Binder substitutions at a DUF3783 protein surface

A tyrosine on a helix near the end of the chain marks this site, among a neighbouring strand and a tail rich in basic residues. The target is a DUF3783 domain-containing protein from Coprococcus eutactus, and the binder is a 73-residue miniprotein. Every structure and binding verdict here comes from computation, with nothing measured.

Target sequence: MMYRQKTMVCEDDSCMKKIFAMNLPADKETVVKEICGVLGAVYERIDSGCGMVKVSDILDGVEYTGATGLKESDSRKLNMEMVVFAGISSRELDIFLDRYRKSGVAPIALKSVATDTNRTWTVEKLYSELAKEYLFYKMHGRK

Starting binder: MSYRIKAYVPPDLLPKVPGRGEIISHPRDVRRIPGKEYEAVFMVIYEVESEEEKEEIIRILRERLGLEVEEEQ

Backbone model:
Amino acid sequence: MMYRQKTMVCEDDSCMKKIFAMNLPADKETVVKEICGVLGAVYERIDSGCGMVKVSDILDGVEYTGATGLKESDSRKLNMEMVVFAGISSRELDIFLDRYRKSGVAPIALKSVATDTNRTWTVEKLYSELAKEYLFYKMHGRK
Amino acid sequence: MSYRIKAYVPPDLLPKVPGRGEIISHPRDVRRIPGKEYEAVFMVIYEVESEEEKEEIIRILRERLGLEVEEEQ
């Protein structure tokens, strides 16, 4: 989305600054919401039972309030903390990271930028890819 | 005082970079990986508090691994 961040001349929801998250404990969620306020980004919490919801639906504000019809993945446990950044610039991501670090709470495990590629995925596919990447780095990025 | 170092790391180099970083997944649509719909790139971010640690990390990333590195703060 940083690549796709359009200026105020954009015509639709694809220009919206949004940060969505799943499984954040209260202390981390509070910090994320505060930073969203600073950035002018919409914050949205995604229930862990919404694995079949498409990333694009979240980003475009498509109604999934009847998420009960989209809860076919309730049997899957998506337990790791996840945050996704959409429509923010590289500088705004830096502001997020700096303010989050200075808050003193522990890092969020799974972090992703929303892109044209992963916006076509379901939440559970995104989660699965991020978890695999995170564990790979933690195992092999050792000094 | 703290320093931020960012590197865009392809998957095959992840084992070579310092492990104390924080990763952010950044998939891109590319056709340079035959048979794949995207290229996986990891933005790896290091927050360090000494200039000595900063220079060590940059040396590994830039000089040993040839990676594109951005310095901030």

The binder's second strand pairs with target Lys111 and Val113, while its first helix and the following loop lie against target Phe136 and Tyr137. All substitutions are in the binder, and residues numbered above 73 are the target's. Each design is built on, and compared with, the best design so far.

1. Statement: p.Val17Ile with p.Ser25Pro would impair recognition of the target. True? Result: True, predicted recognition is greatly impaired, and no reliable complex emerges. Loop residue Val17 only grazes Tyr137, but Ser25 makes the backbone hydrogen bonds to Lys111 and Val113. Proline lacks the amide hydrogen needed for such pairing, making it the likelier culprit.

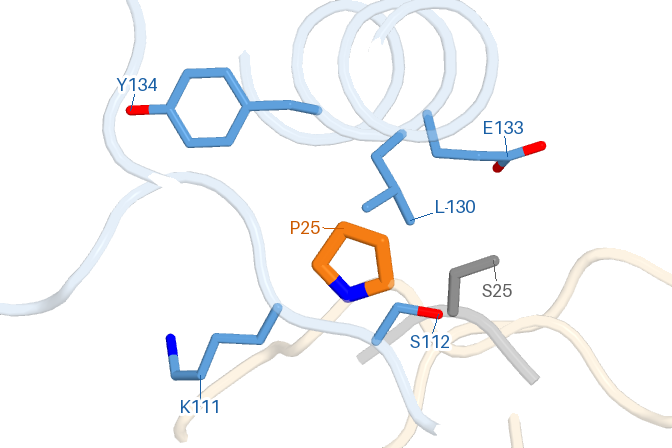
The site of p.Ser25Pro near target Lys111, Ser112 and Glu133, with the old side chain gray, the new one orange and target residues blue. In every panel, a dashed line is a polar contact in that particular model; the discussion ignores those that don't recur across predictions.

2. What do p.Gly19Leu and p.Glu56Asp do to affinity for the target? Result: They reduce predicted affinity, leaving the binder's placement uncertain. Loop residue Gly19 skims Tyr137 and the target's tail, while Glu56, in the second helix, has no lasting contact. A branched leucine may fit poorly, or aspartate may weaken the helix.

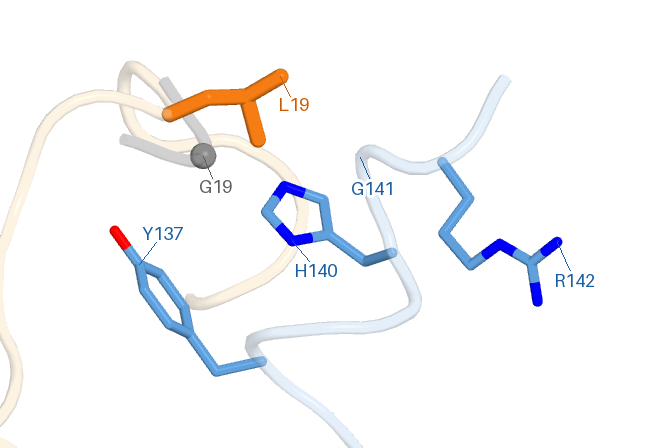
A view of p.Gly19Leu with target Tyr137, His140, Gly141 and Arg142.

3. Is p.Ser2Tyr with p.Pro18Thr a gain or a loss for binding? Result: Seemingly a large loss, with no dependable fit predicted. Ser2 merely brushes Arg101, whereas the Pro18 backbone hydrogen-bonds to Tyr137. Threonine may loosen a loop that proline holds in shape, though the bulky new tyrosine could also contribute.

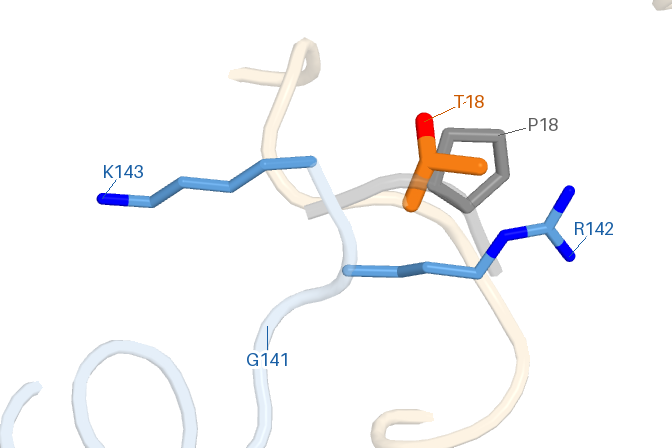
A view of p.Pro18Thr with target Gly141, Arg142 and Lys143.

4. In terms of binding, is p.Pro15His with p.Gly19Met an improvement or a regression? Result: A predicted improvement, and both are carried forward. In the first helix, His15 keeps proline's packing on Phe136, loses that on His140 and adds a backbone hydrogen bond with Arg142. Met19 rests against Gly141 and bonds through its backbone to Tyr137 and Arg142. Together they appear to secure the target's tail.

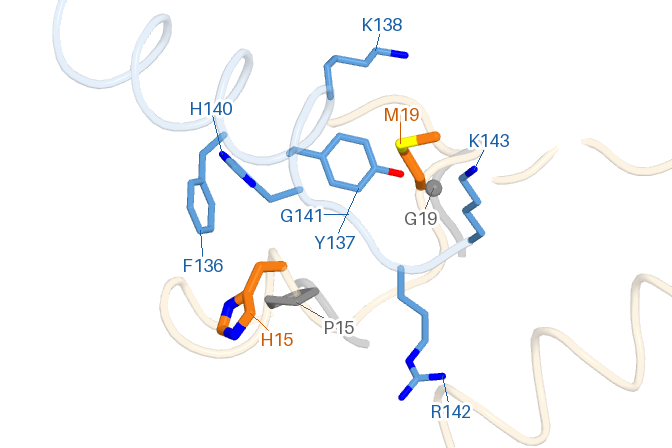
Both p.Pro15His and p.Gly19Met, with target Phe136, Tyr137, Gly141 and Arg142.

5. True or false: p.Ile24Val with p.Arg28Gly would outperform the best design so far. Result: False, it is predicted to underperform. On the second strand, Val24 keeps isoleucine's contacts with Leu97 and Lys111 and adds Ser112. Position 28 touches the target only faintly either way, but glycine may make the strand too flexible. Val17 also loses its packing on Tyr137.

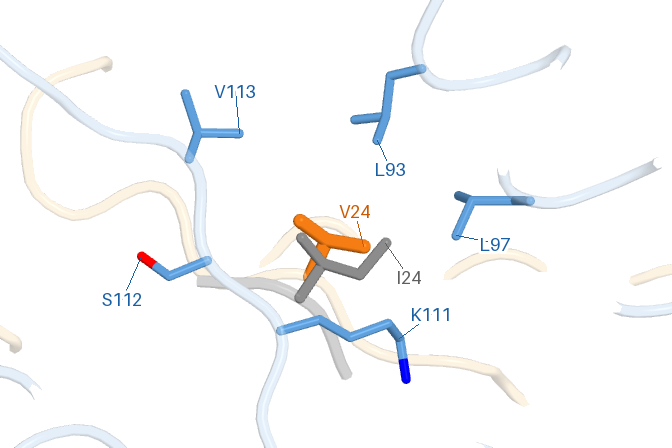
A view of p.Ile24Val with target Leu97, Lys111 and Ser112.

6. Statement: p.Ala7Thr, p.His26Tyr and p.Arg64Glu would impair recognition. True? Result: Not true; predicted recognition stays about steady, and the trio is not kept. Position 7, in the first strand, remains off the interface, and position 26 trades packing on Thr115 for Val113. In the second helix, Glu64 turns a like-charge encounter with Arg142 into a salt bridge. That looks favorable, so the contacts leave the tie unexplained.

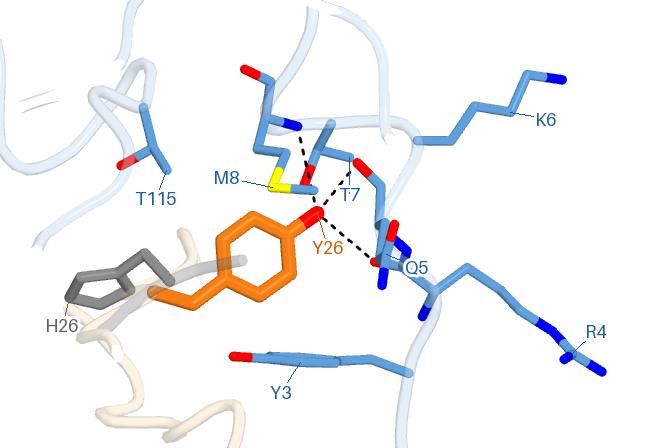
A view of p.His26Tyr with the target's Thr115 and its stretch from Tyr3 to Met8.

7. What do p.Arg4Met and p.Glu39Val do to affinity? Result: They sharply reduce predicted affinity. Arg4, in the first strand, forms a salt bridge with Asp98 despite lying near Arg101, and Glu39, in the third, hydrogen-bonds to Thr117. Neither nonpolar replacement holds a contact, so losing both polar links plausibly explains the drop.

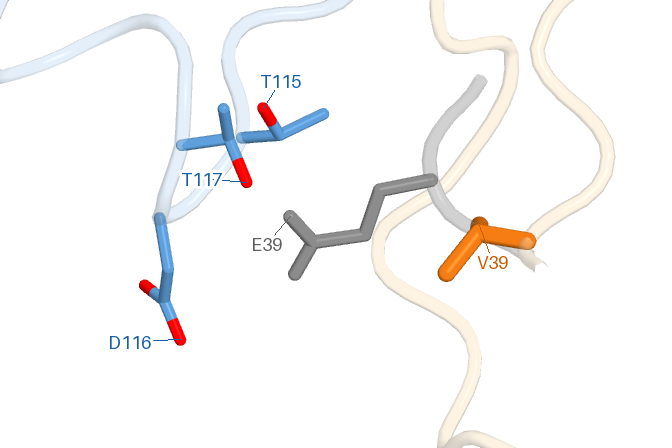
A view of p.Glu39Val with target Thr115, Asp116 and Thr117.

8. Is p.Arg4Leu with p.Met19Gln a gain or a loss for binding? Result: Seemingly neither; the prediction is a wash, and neither is kept. Leu4 gives up the Asp98 salt bridge but packs against Arg101 without repelling it. Gln19 preserves methionine's contacts, touches Lys143 and hydrogen-bonds to the Lys138 backbone. The Arg4 salt bridge thus seems dispensable, at least in this combination.

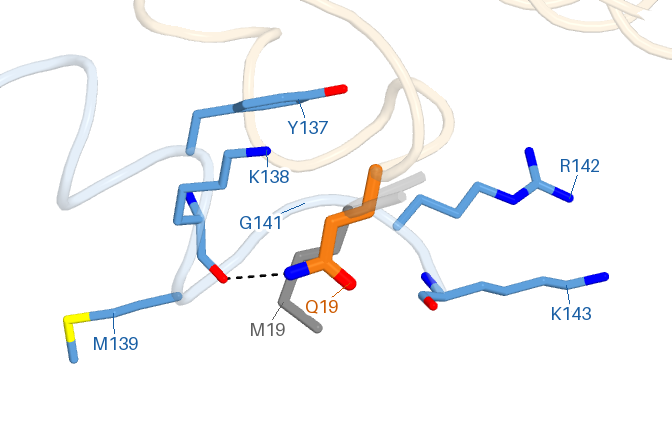
A view of p.Met19Gln with target Tyr137, Lys138, Gly141 and Lys143.

9. For binding, are p.Ala7Thr, p.Ile24Val and p.Arg64Glu an improvement or a regression? Result: A predicted improvement, and all three are carried forward. Thr7 stays off the interface, Val24 adds Ser112 to its Leu97 and Lys111 contacts, and Glu64 again pairs with Arg142. Elsewhere, Ser25 hydrogen-bonds to Glu133 and Met43 meets Leu93, though Arg59 nears the like-charged Arg142. Comparison with designs 5 and 6 suggests that Gly28 and Tyr26 were drawbacks, or that these substitutions need one another.

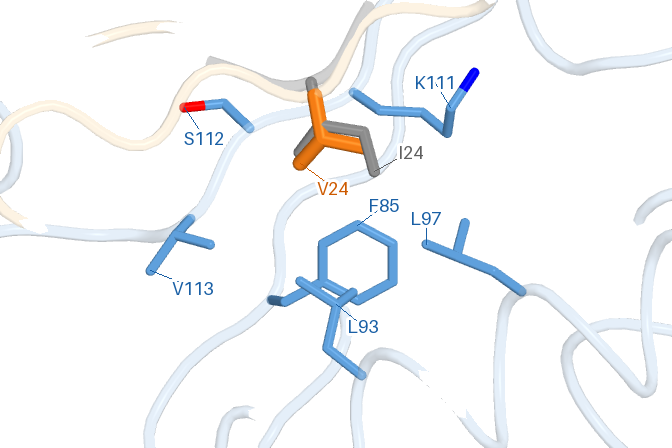
A view of p.Ile24Val with target Leu93, Leu97, Lys111 and Ser112.

10. True or false: p.Lys16Arg with p.Val44Tyr would outperform the best design so far. Result: False, it is predicted to fall far short, without a convincing docked position. Lys16, in the first helix, lightly touches Arg142, as third-strand Val44 does Tyr137. The first change conserves charge, so crowding by the much larger tyrosine is the more plausible cause.

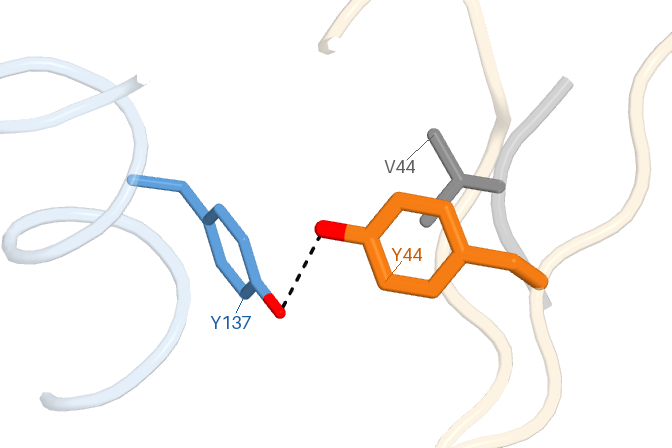
A view of p.Val44Tyr with target Tyr137.

11. Statement: p.Ile23Tyr with p.Ile60Glu would impair recognition. True? Result: True, predicted recognition suffers severely, and the complex becomes uncertain. Ile23, on the second strand, lies against Tyr137, and Ile60, in the second helix, against Arg142. An aromatic ring may crowd the first spot, and glutamate may disrupt nonpolar packing at the second despite its complementary charge.

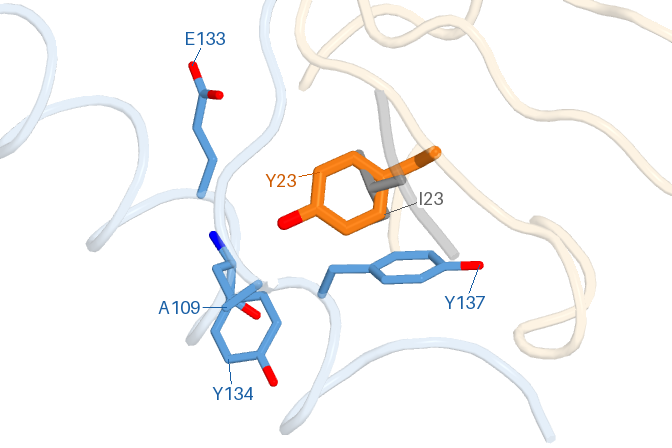
A view of p.Ile23Tyr with target Glu133, Tyr134 and Tyr137.

12. What do p.Pro18Ile and p.Met43Ile do to affinity? Result: They greatly reduce predicted affinity, and no trustworthy arrangement is found. The loop again loses the proline whose backbone bonds to Tyr137. On the third strand, a shorter, branched isoleucine may also fail to reach Leu93 as Met43 does.

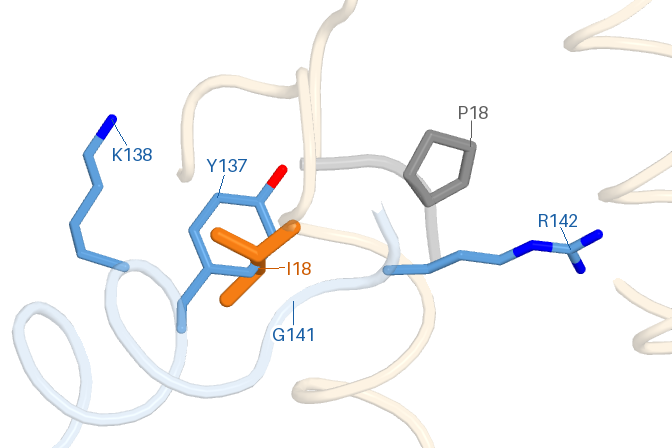
The p.Pro18Ile variant laid onto the earlier design's pose, with target Tyr137, Gly141 and Arg142.

13. Is p.Val17Ala with p.Asp29Ser a gain or a loss for binding? Result: Seemingly a loss in the prediction. Ala17 retains the backbone hydrogen bond with Arg142 but gives up valine's packing on Tyr137. Second-strand position 29 makes no stable contact before or after, which points tentatively to the trimmed valine.

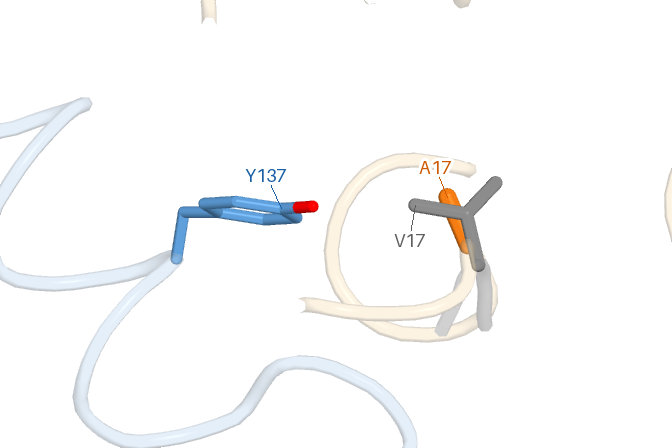
A view of p.Val17Ala with target Tyr137.

14. For binding, is p.Gly21His with p.Glu22Asp an improvement or a regression? Result: A large predicted regression, with the binding mode unresolved. The backbone of loop residue Gly21 hydrogen-bonds to Tyr137, perhaps leaving little room for a side chain. Glu22, on the second strand, packs against Lys111 and forms a salt bridge with it, which the shorter aspartate may struggle to match.

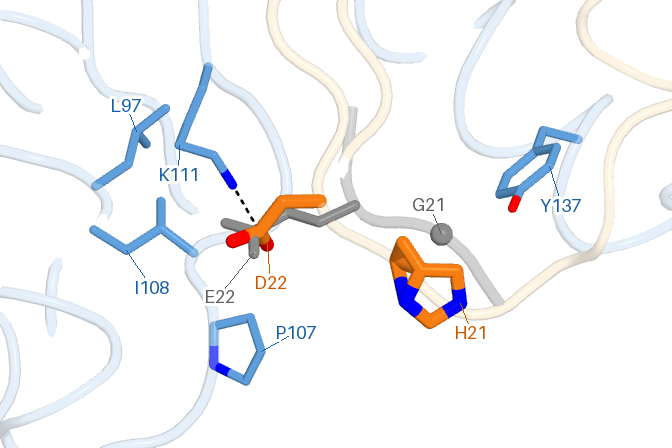
Both p.Gly21His and p.Glu22Asp, with target Leu97, Lys111 and Tyr137.

15. True or false: p.Pro18Ala, p.Glu22Arg and p.Ile60Leu would outperform the best design so far. Result: False, they are predicted to do far worse, yielding no credible complex. Alanine removes the loop's proline, arginine puts a positive charge where glutamate pairs with Lys111, and leucine reshapes the side chain against Arg142. The first two look more disruptive, but their effects cannot be separated.

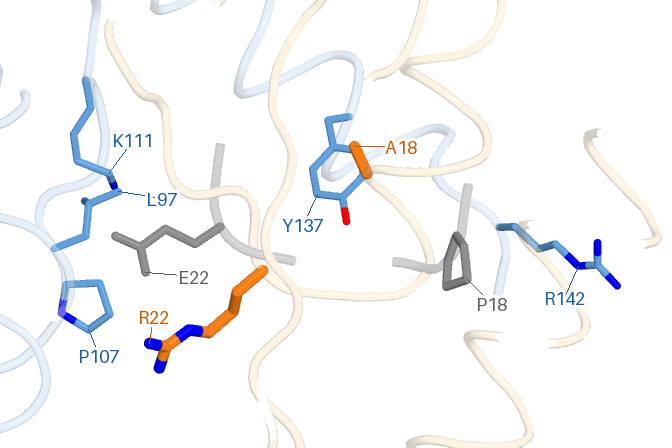
The variant with p.Pro18Ala and p.Glu22Arg laid onto the earlier design's pose, with target Lys111, Tyr137 and Arg142.

16. Statement: p.Glu22Lys with p.Phe42Trp would impair recognition. True? Result: True, predicted recognition is badly impaired, and the binder's position is doubtful. Lysine again reverses the charge facing Lys111, probably replacing attraction with repulsion. Tryptophan adds bulk on the third strand, where Phe42 already rests against Glu133.

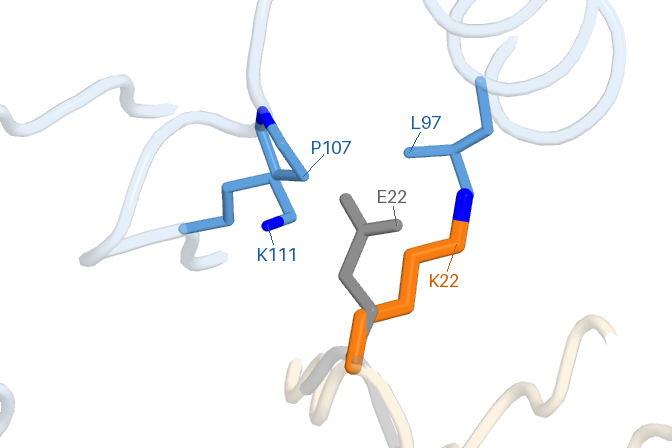
The p.Glu22Lys variant laid onto the earlier design's pose, with target Leu97, Pro107 and Lys111.

17. What do p.Lys16Tyr, p.Ile23Phe and p.Phe42Asn do to affinity? Result: They reduce predicted affinity steeply. Tyr16, like lysine, scarcely meets Arg142. Phe23 extends its packing from Tyr137 to Glu133 and Tyr134, while Asn42 largely loses contact with Glu133. Broader contact need not mean a better fit: the ring may be too large, or asparagine too small and polar.

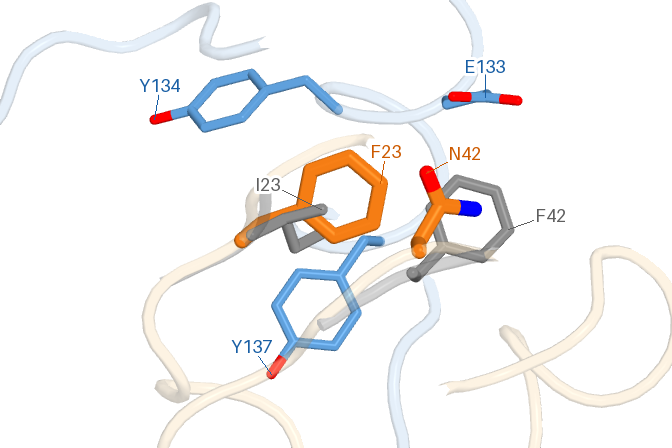
Both p.Ile23Phe and p.Phe42Asn, with target Glu133, Tyr134 and Tyr137.

18. Is p.Pro27Arg with p.Phe42Ile a gain or a loss for binding? Result: Seemingly a gain in the prediction, and both are kept. On the second strand, Arg27 lies against Thr115, where proline had no steady partner. Ile42 maintains the packing on Glu133, and Ile23 now also reaches Glu133 and Tyr134, although Ser25 loses its hydrogen bond to Glu133. A compact nonpolar residue at 42 may let these surfaces settle closer, but arginine could equally contribute.

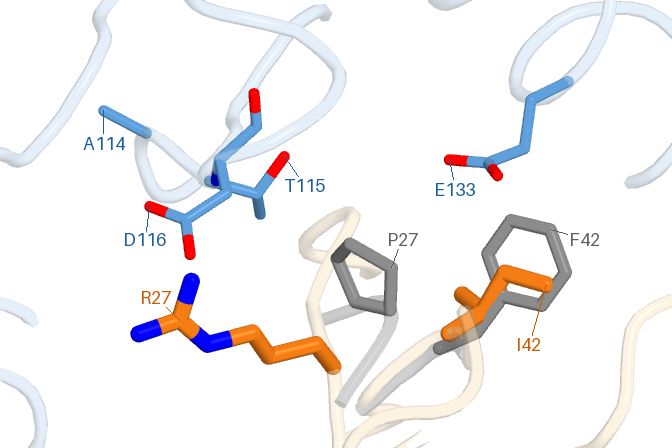
Both p.Pro27Arg and p.Phe42Ile, with target Thr115, Asp116 and Glu133.

Design 18 is the best overall, combining the substitutions of designs 4, 9 and 18. Its interface is modelled with confidence, and its predicted binding is far better than the starting binder's.

Final binder: MSYRIKTYVPPDLLHKVPMRGEIVSHRRDVRRIPGKEYEAVIMVIYEVESEEEKEEIIRILREELGLEVEEEQ

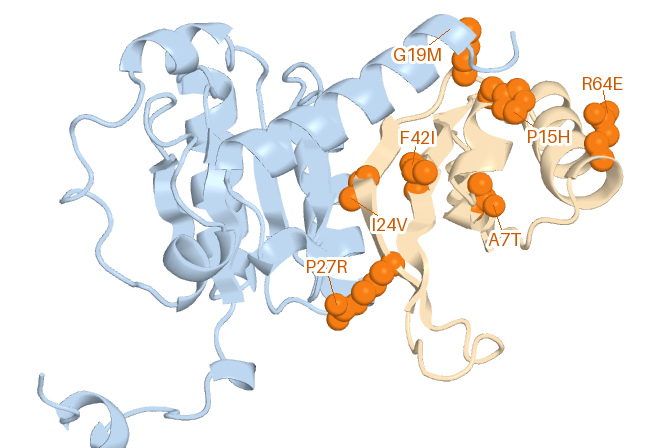
The whole final complex, with the target pale blue, the binder pale orange and side chains that differ from the start as orange spheres.

Since substitutions always come in groups, the lessons for single positions are inferences. Around target Tyr137, the predictions favor a loop that keeps Val17, Pro18 and Gly21, with Leu14 and His15 covering Phe136 and a long, flexible methionine or glutamine at 19 along the tail. They favor Ser25 for backbone pairing with Lys111 and Val113, flanked by Val24, His26 and Arg27, and moderately sized nonpolar side chains at 23, 42, 43 and 60.

The target's basic residues appear to suit glutamates: Glu64 pairs with Arg142, and Glu47 with Arg101, as does Glu22 in the final model, having earlier paired with Lys111. Binder Lys6 and Arg4 complement Asp94 and Asp98. The predictions disfavor designs with proline at 25, a replaced Pro18 or Gly21, a shortened or positive side chain at 22, or large aromatic rings introduced at 23, 42 or 44.